Designing a nanobody against a Pseudomonas DUF1824 protein

The target is a DUF1824 family protein from Pseudomonas, and the sequence used here may be one domain of it. The site is a largely helical surface bordered by a loop, where nonpolar side chains mix with polar and positively charged ones.

Target sequence: MDTCQSFSTVEIKNLVFQHLCDCSPAQQVVFAACRVPFYACTRLRFGEPEDVLVVAELPNGILYFGEGDEGFGLGLPDGQGRLHCQGQYALALTQALSRAGFHR

Starting nanobody (VHH): QVKLEESGGGLVQAGRSLRLSCAASEHTFSDYPMGWFRQAPGKERESVAVISLDGSSTSYADSVKGRFTISRDNAKKTLYLQMNSLKPEDTAVYYCAALDLDPDYDNSWGQGTQVTVSS

Modelled complex:
């Protein structure tokens, strides 16, 4: 998949849906309960800012989609409107949810 | 803001069928992937079936595969769940919901419709 191009809103919704189809029934509930209107945010990785798209606000972290990664990650707010990346990124949605404690 | 209303639940004997509907009050229903969820007494809510925004792709919980069919009619702004070969373990309150949101869409859960399957 070409990761150099911007995704449209519809393309992002379809990609999230494809990932959600691989999630367990319990994980799908967590996503549905915590989802937010998608919004842009800045992720800090090694001190470098990158734009990501927040798709859910979980009890223990912010779930985002990285267009360049074509994948999901978790972040914590830094109190200044940015996200500190928590562990691995570019994950499948089911993996990101599992790392947030919502196992298959 | 979009309002979702479930209907079609009731008391039914095992082995029979029900069809649930979820009506959206207005708007851009076709912009949202949708799902049916359920919660039985004493259990956590679980996803039953999900459907893409144009209806071309679906996914089902293992417990309902082959028995339930999710569908949508975007012109009527309605989501459906055809439930065949019902079992007592399908007894639950069933909810519909959109699977994502945008800034102008308030996607609260529907109020739910009770399905009770007697043996």
């Amino acid at each position: 998949m070409d990761t150099c191009q911007s995704f449209s809103t519809v393309e992002i919704k379809n990609l999230v849906f494809q990932h959600l189809c691989d999630c367990s029934p319990a994980q799908q509930v967590v996503f549905a309960a915590c989802r937010v209107p998608f919004y842009a945010c800045t992720r800090l990785r090694f001190g470098e800012p990158e734009d990501v798209l927040v798709v859910a606000e979980l009890p223990n972290g912010i779930l985002y989609f990285g267009e360049g990664d074509e994948g999901f990650g978790l972040g914590l707010p830094d109190g200044q409107g940015r996200l500190h990346c928590q562990g691995q990124y570019a994950l499948a949605l089911t993996q990101a949810l599992s790392r947030a404690g919502f196992h298959r | 803001q979009v309002k979702l209303e479930e209907s079609g639940g009731g008391l039914v004997q095992a082995g029979r069928s029900l069809r649930l509907s979820c009506a959206a009050s207005e708007h851009t229903f076709s912009d949202y992937p949708m799902g049916w969820f359920r919660q039985a007494p004493g259990k956590e809510r679980e996803s039953v079936a999900v459907i893409s925004l144009d209806g071309s792709s679906t996914s089902y919980a293992d417990s309902v595969k082959g028995r339930f069919t999710i569908s949508r009619d975007n012109a009527k702004k309605t989501l459906y769940l055809q439930m065949n070969s019902l079992k007592p373990e399908d007894t639950a309150v069933y909810y519909c919901a959109a699977l994502d949101l945008d800034p102008d869409y308030d996607n609260s859960w529907g109020q739910g419709t009770q399905v009770t399957v007697s043996s």

Residues are numbered sequentially along each chain, without an antibody numbering scheme. All structures and binding effects here are computed, and only experiments could confirm them.

In the starting model, the binder's P33 (CDR1), V50 and S52 (CDR2) and L99 (CDR3) surround target F17. Further along CDR3, D100 forms a salt bridge with target K13, and L101 lies against the target loop at R35, V36 and P37. The binder's framework meets target P25, Q28, V29 and A32. Every mutation below is in the binder and is made on the best design so far.

1. Does D31S/L53P/L101F weaken or strengthen predicted binding? It weakens it, and the starting design stays. Originally, D31 in CDR1 hydrogen-bonds through its backbone to target K13, L53 in CDR2 grazes target V10 and N14, and L101 rests on the target loop. The variant has no reliable pose, so the contacts cannot show which mutation is responsible.

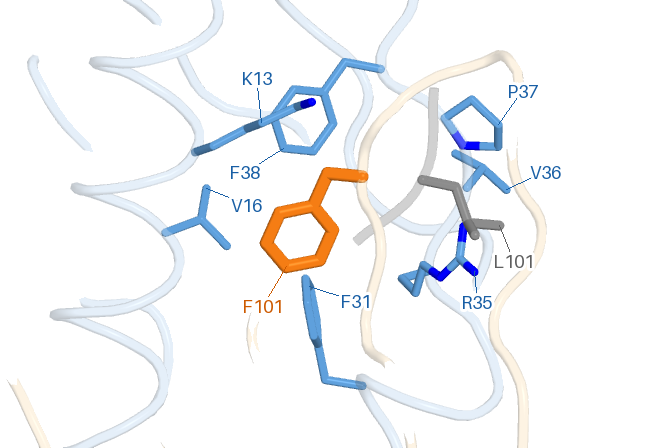
L101F near target R35, V36 and P37, with the old side chain gray, the new one orange and target residues blue. Throughout, dashed lines are the polar contacts of just the one model drawn; the text goes by what most predictions agree on, which may be fewer bonds.

2. Is S52N/A98V a predicted improvement over the starting design? Yes, and both mutations are kept. N52 sits against target F17 as serine did, and V98 in CDR3 retains the backbone hydrogen bond to target R35. Slightly larger side chains may fit more snugly, but the unchanged contacts leave the gain unexplained.

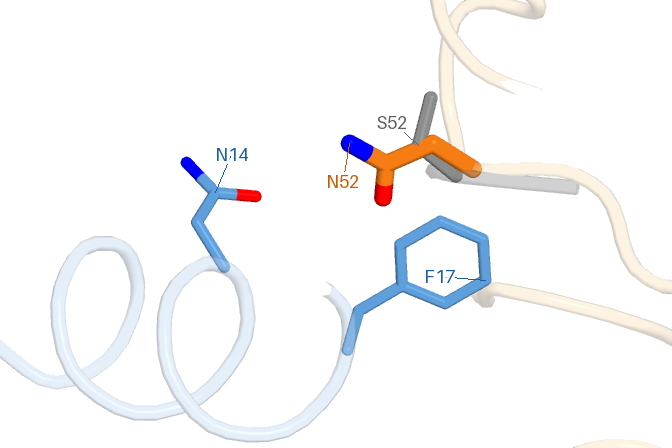
S52N beside target N14 and F17.

3. What does N52S/L101F do to modelled binding? It leaves it about unchanged, so neither mutation is adopted. Serine still touches target F17. L101, which now lies against target R35, F38 and V55, gives way to a ring that contacts target V36 and P37. Phenylalanine can apparently be accommodated here by trading one nonpolar patch for another.

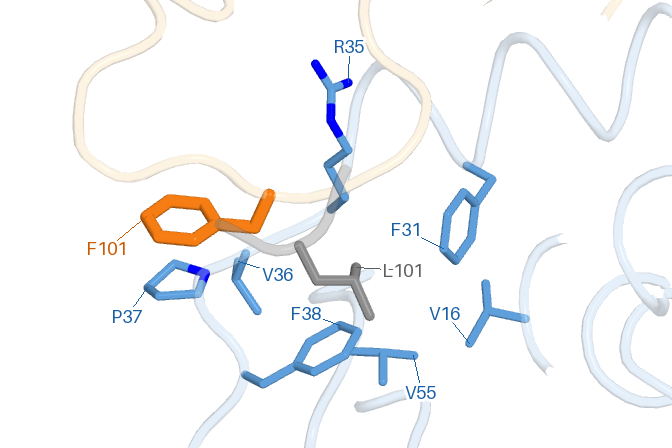
L101F among target R35, V36, P37, F38 and V55.

4. Is S57W/L101F predicted to be better, worse or the same as the best design so far? Much worse. S57 in CDR2 only brushes target F17, and L101 contacts target R35, F38 and V55, but the variant cannot be placed with confidence. Since F101 was tolerated in design 3, suspicion falls on the bulky tryptophan, although position 52 also differs.

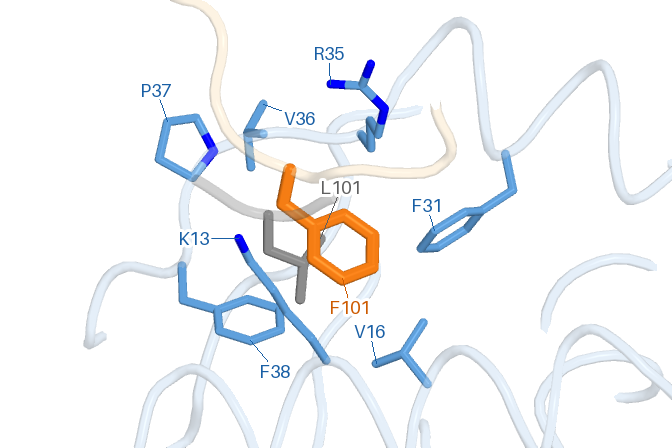
L101F beside target R35, V36, P37 and F38.

5. Does V50Y/S57T weaken or strengthen the computed association? It weakens it greatly, leaving no dependable pose. V50 had been pressed against target F17, with S57 at that ring's edge. Threonine adds only a methyl group, so crowding by the much larger tyrosine is the likelier explanation.

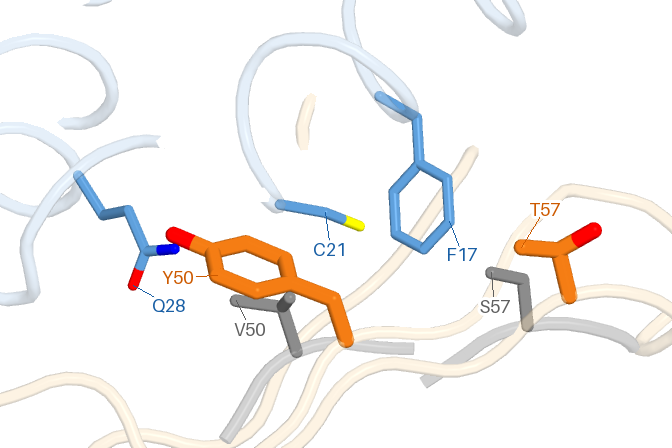
V50Y/S57T near target F17, C21 and Q28.

6. Is L101I/N107S expected to improve on the best design so far? Yes, and the pair is carried forward. Leucine touched target R35, F38 and V55, whereas isoleucine reaches target I12, K13, V16, F38 and V55 and makes a backbone hydrogen bond with F38. Its earlier branch point may suit this largely nonpolar pocket. Also in CDR3, S107 keeps asparagine's hydrogen bond to the target A33 backbone and nestles against that residue, while giving up the bond to target R35. The two contributions cannot be separated.

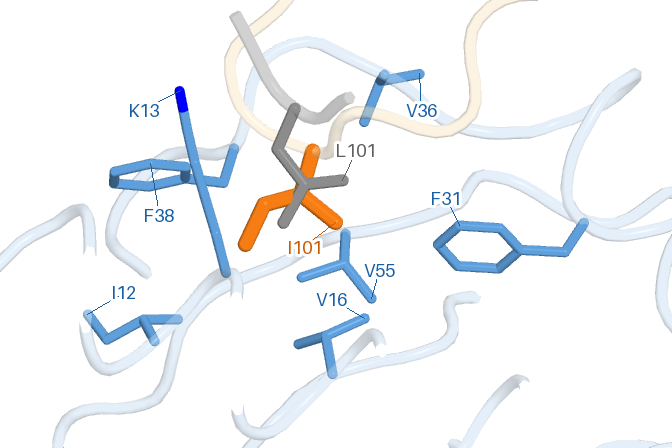
L101I among target I12, K13, V16, F38 and V55.

7. How does L53V/S59Q affect predicted binding? It impairs it. The shorter V53 loses leucine's faint contact with target N14. In CDR2, Q59 still touches target C21 but swaps serine's hydrogen bond to that backbone for one to target Q28. The framework gains some packing, yet binder D31 loses its bond to target K13, suggesting a less favorable seating.

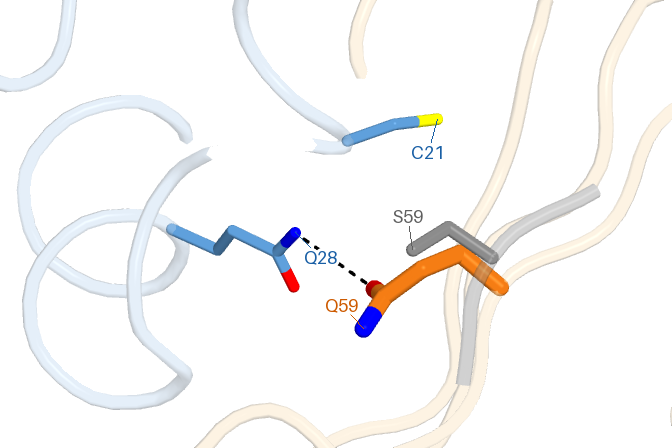
S59Q beside target C21 and Q28.

8. Does N52R/I101F come out better, worse or the same in the prediction? Far worse, with no trustworthy pose. In the best design so far, N52 hydrogen-bonds to target N14 and touches F17, while I101 occupies the pocket by target V16. Arginine may be too long or unwelcome near the positive target K13, and a rigid ring may fail to reproduce isoleucine's fit.

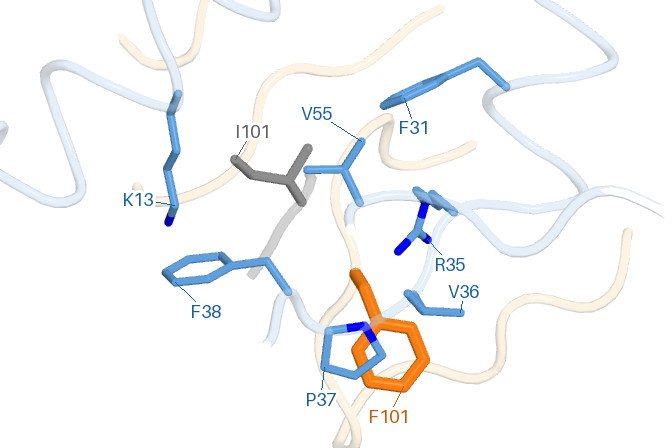
I101F laid onto the earlier design's pose, near target K13, F38 and V55.

9. Is modelled binding weakened or strengthened by N52M/V98E? It is sharply weakened, and the pose becomes uncertain. Methionine cannot replace asparagine's hydrogen bond to target N14. Glutamate might seem a natural partner for target R35, but V98 bonds to that residue through the backbone, and a charge here may be poorly placed.

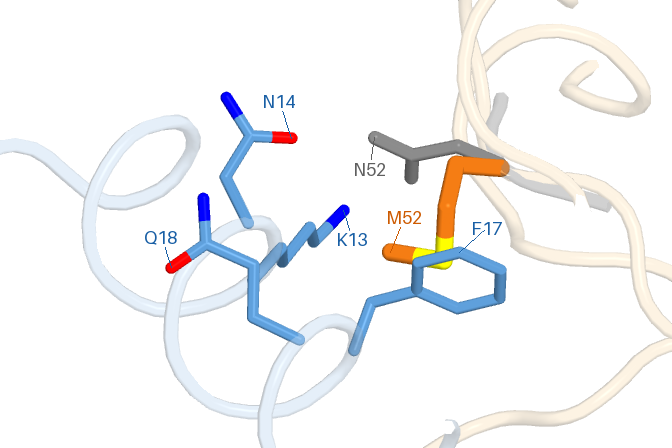
N52M laid onto the earlier design's pose, near target N14 and F17.

10. Is P33A/S57I/L99I a predicted improvement? Yes, a large one, and all three mutations are kept. A33 preserves proline's contact with target F17, and I57 packs against the ring that serine only skimmed. I99 lies on target L20 and A32, as leucine did. Fuller nonpolar cover for F17 is a plausible reason, though no mutation is tested alone.

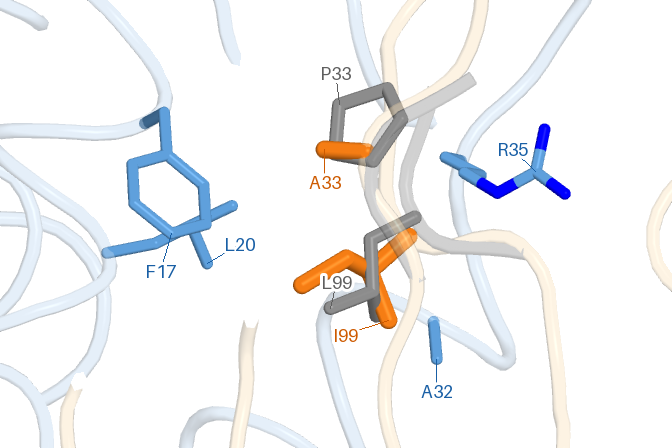
L99I/P33A near target F17, L20 and A32.

11. What does V98A/I101L/S107N do to expected binding? It impairs it severely. These mutations restore the starting residues. A98 keeps the backbone bond to target R35 but loses valine's packing there, and L101 only skims the rim of the pocket that isoleucine filled. N107 gains hydrogen bonds to target A32, A33 and R35, which apparently cannot make up for the lost packing.

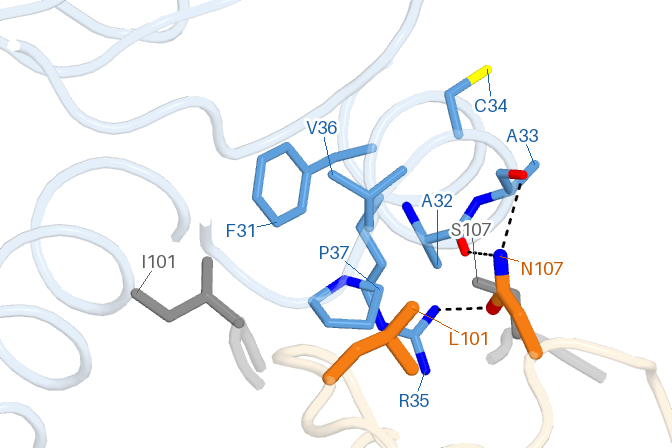
I101L/S107N beside target A32, A33, R35 and P37.

12. Is N52S/P103F better, worse or the same for predicted binding? Considerably worse. S52 still meets target F17, but in CDR3 proline's contact with target F38 is replaced by phenylalanine's with P37. Binder I101 loses target V55, and binder D102 loses a salt bridge to target K13. Proline's rigidity may help hold CDR3 in place.

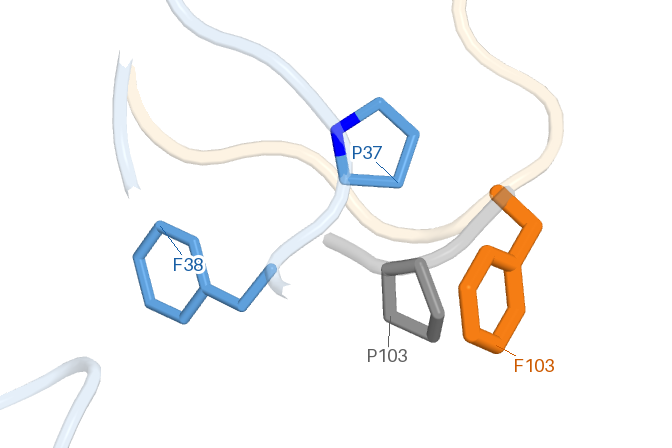
P103F beside target P37 and F38.

13. Does D100Q/Y105V weaken or strengthen the modelled association? It weakens it substantially. Neutral Q100 stays against target K13 and bonds to its backbone, but loses aspartate's backbone bond to target R35. V105, also in CDR3, gives up tyrosine's packing and backbone bond at R35 and merely grazes target P37. Binder I101 loses target K13, V16 and F38, suggesting that these neighbors help position it.

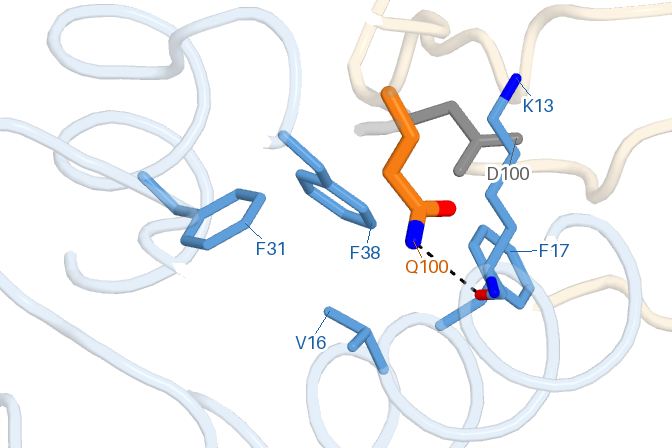
D100Q near target K13, V16 and F17.

14. Is V50T/I98's pairing, written V50T/V98I, predicted to improve on the best design so far? Yes, and both are retained. Threonine, similar to valine in shape, stays against target F17. I98 still packs on target R35, though without valine's backbone bond. Elsewhere, binder I101 gains a backbone bond to target K13, D106 meets target P37, and framework W109 meets target A33. The benefit may come from this wider adjustment.

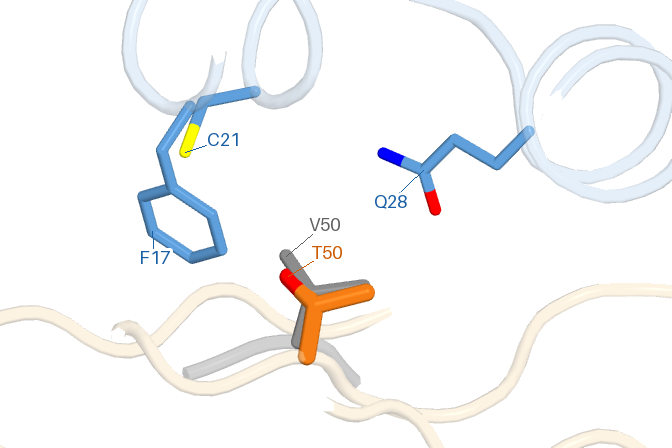
V50T near target F17, C21 and Q28.

15. How does I99M/S107Q change computed binding? It impairs it badly. M99 touches target L20, Q28 and A32 just as isoleucine does, but the longer Q107 loses serine's hydrogen bond and close fit to target A33. Binder I101 loses its bond to target K13, and binder D102 and P103 lose their hold on target F38. Longer, more flexible side chains may unsettle CDR3.

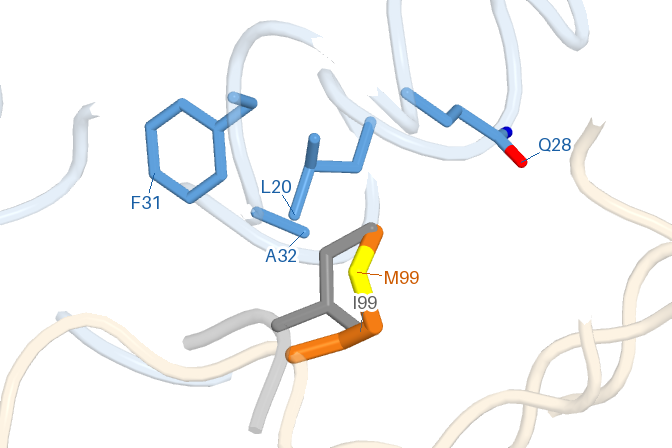
I99M among target L20, Q28, F31 and A32.

16. Is A33L/T50V/L53R modelled as better, worse or the same? Much worse. L33 and V50 both maintain contact with target F17, while R53 lies on target V10 instead of leucine's partner, K13. Binder I98 and D106 lose contacts with target R35, and I99 loses target Q28. Valine worked at position 50 earlier, so leucine's bulk or arginine's charge seems the likelier cause.

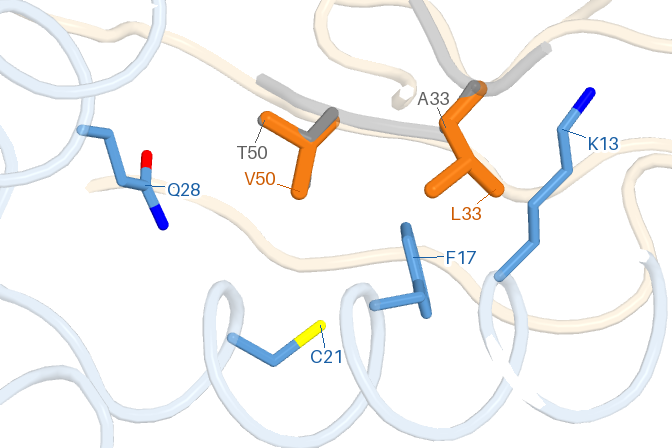
T50V/A33L near target K13, F17 and C21.

17. Does I98Q/S107V weaken or strengthen predicted binding? It weakens it markedly, and no convincing pose emerges. Glutamine puts a polar group where isoleucine lay against target R35, and valine lacks the hydroxyl with which serine bonds to the target A33 backbone. Either change could be responsible.

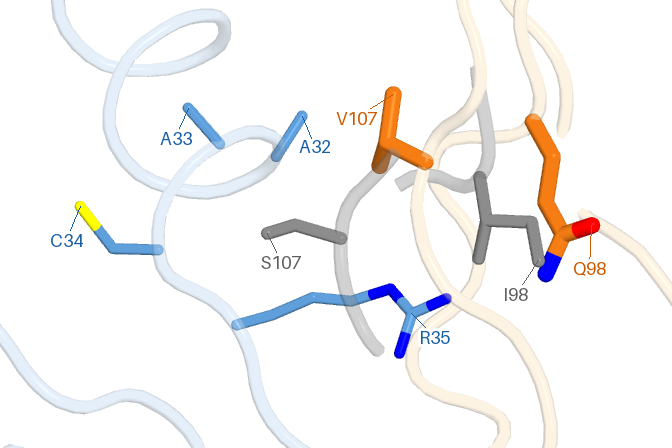
S107V/I98Q near target A32, A33 and R35.

18. Is I101V/D104Q an improvement in expected binding? No, it is a large step backward. V101 keeps much of the pocket and adds target F31 and a backbone bond with F38, but loses target I12 and the bond to K13. Position 104 in CDR3 hardly touches target P37 either way. Valine may be too short, or the lost negative charge may matter; the contacts do not settle it.

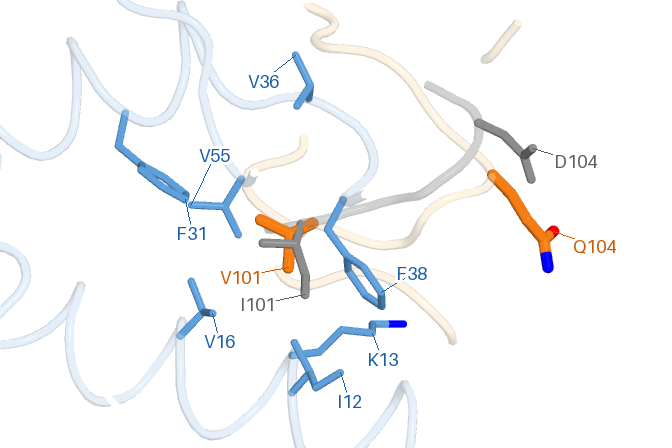
I101V/D104Q near target I12, K13, V16 and F38.

The best design overall is design 14, which carries P33A/V50T/S52N/S57I/A98I/L99I/L101I/N107S. It is predicted to bind far better than the start, with a confidently modelled interface.

Final sequence: QVKLEESGGGLVQAGRSLRLSCAASEHTFSDYAMGWFRQAPGKERESVATINLDGSITSYADSVKGRFTISRDNAKKTLYLQMNSLKPEDTAVYYCAIIDIDPDYDSSWGQGTQVTVSS

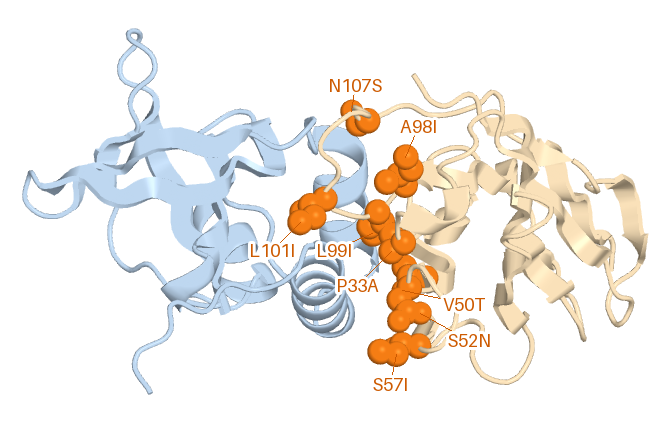
The final complex, with the target pale blue, the binder pale orange and side chains that differ from the start as orange spheres.

What does this target want from a binder? The predictions favor compact side chains around target F17, supplied by binder A33, T50, N52 and I57. In CDR3, they favor isoleucine at 98 against target R35, at 99 against target L20, Q28 and A32, and at 101 in the pocket lined by target I12, K13, V16, F38 and V55. They also favor keeping binder D100 for its salt bridge to target K13, P103 and Y105 along the target loop, and a small hydrogen-bonding serine at 107 beside target A33. Framework F37, R45, S47 and W109 complete the interface against target residues from P25 to A33.

The predictions discourage large aromatics at binder positions 50, 57 and 103, long side chains at 52 and 107, and polar ones at 98. Because these mutations were tried in combinations, each preference is an inference, but the recurring theme is close nonpolar packing with CDR3 kept seated against the target loop.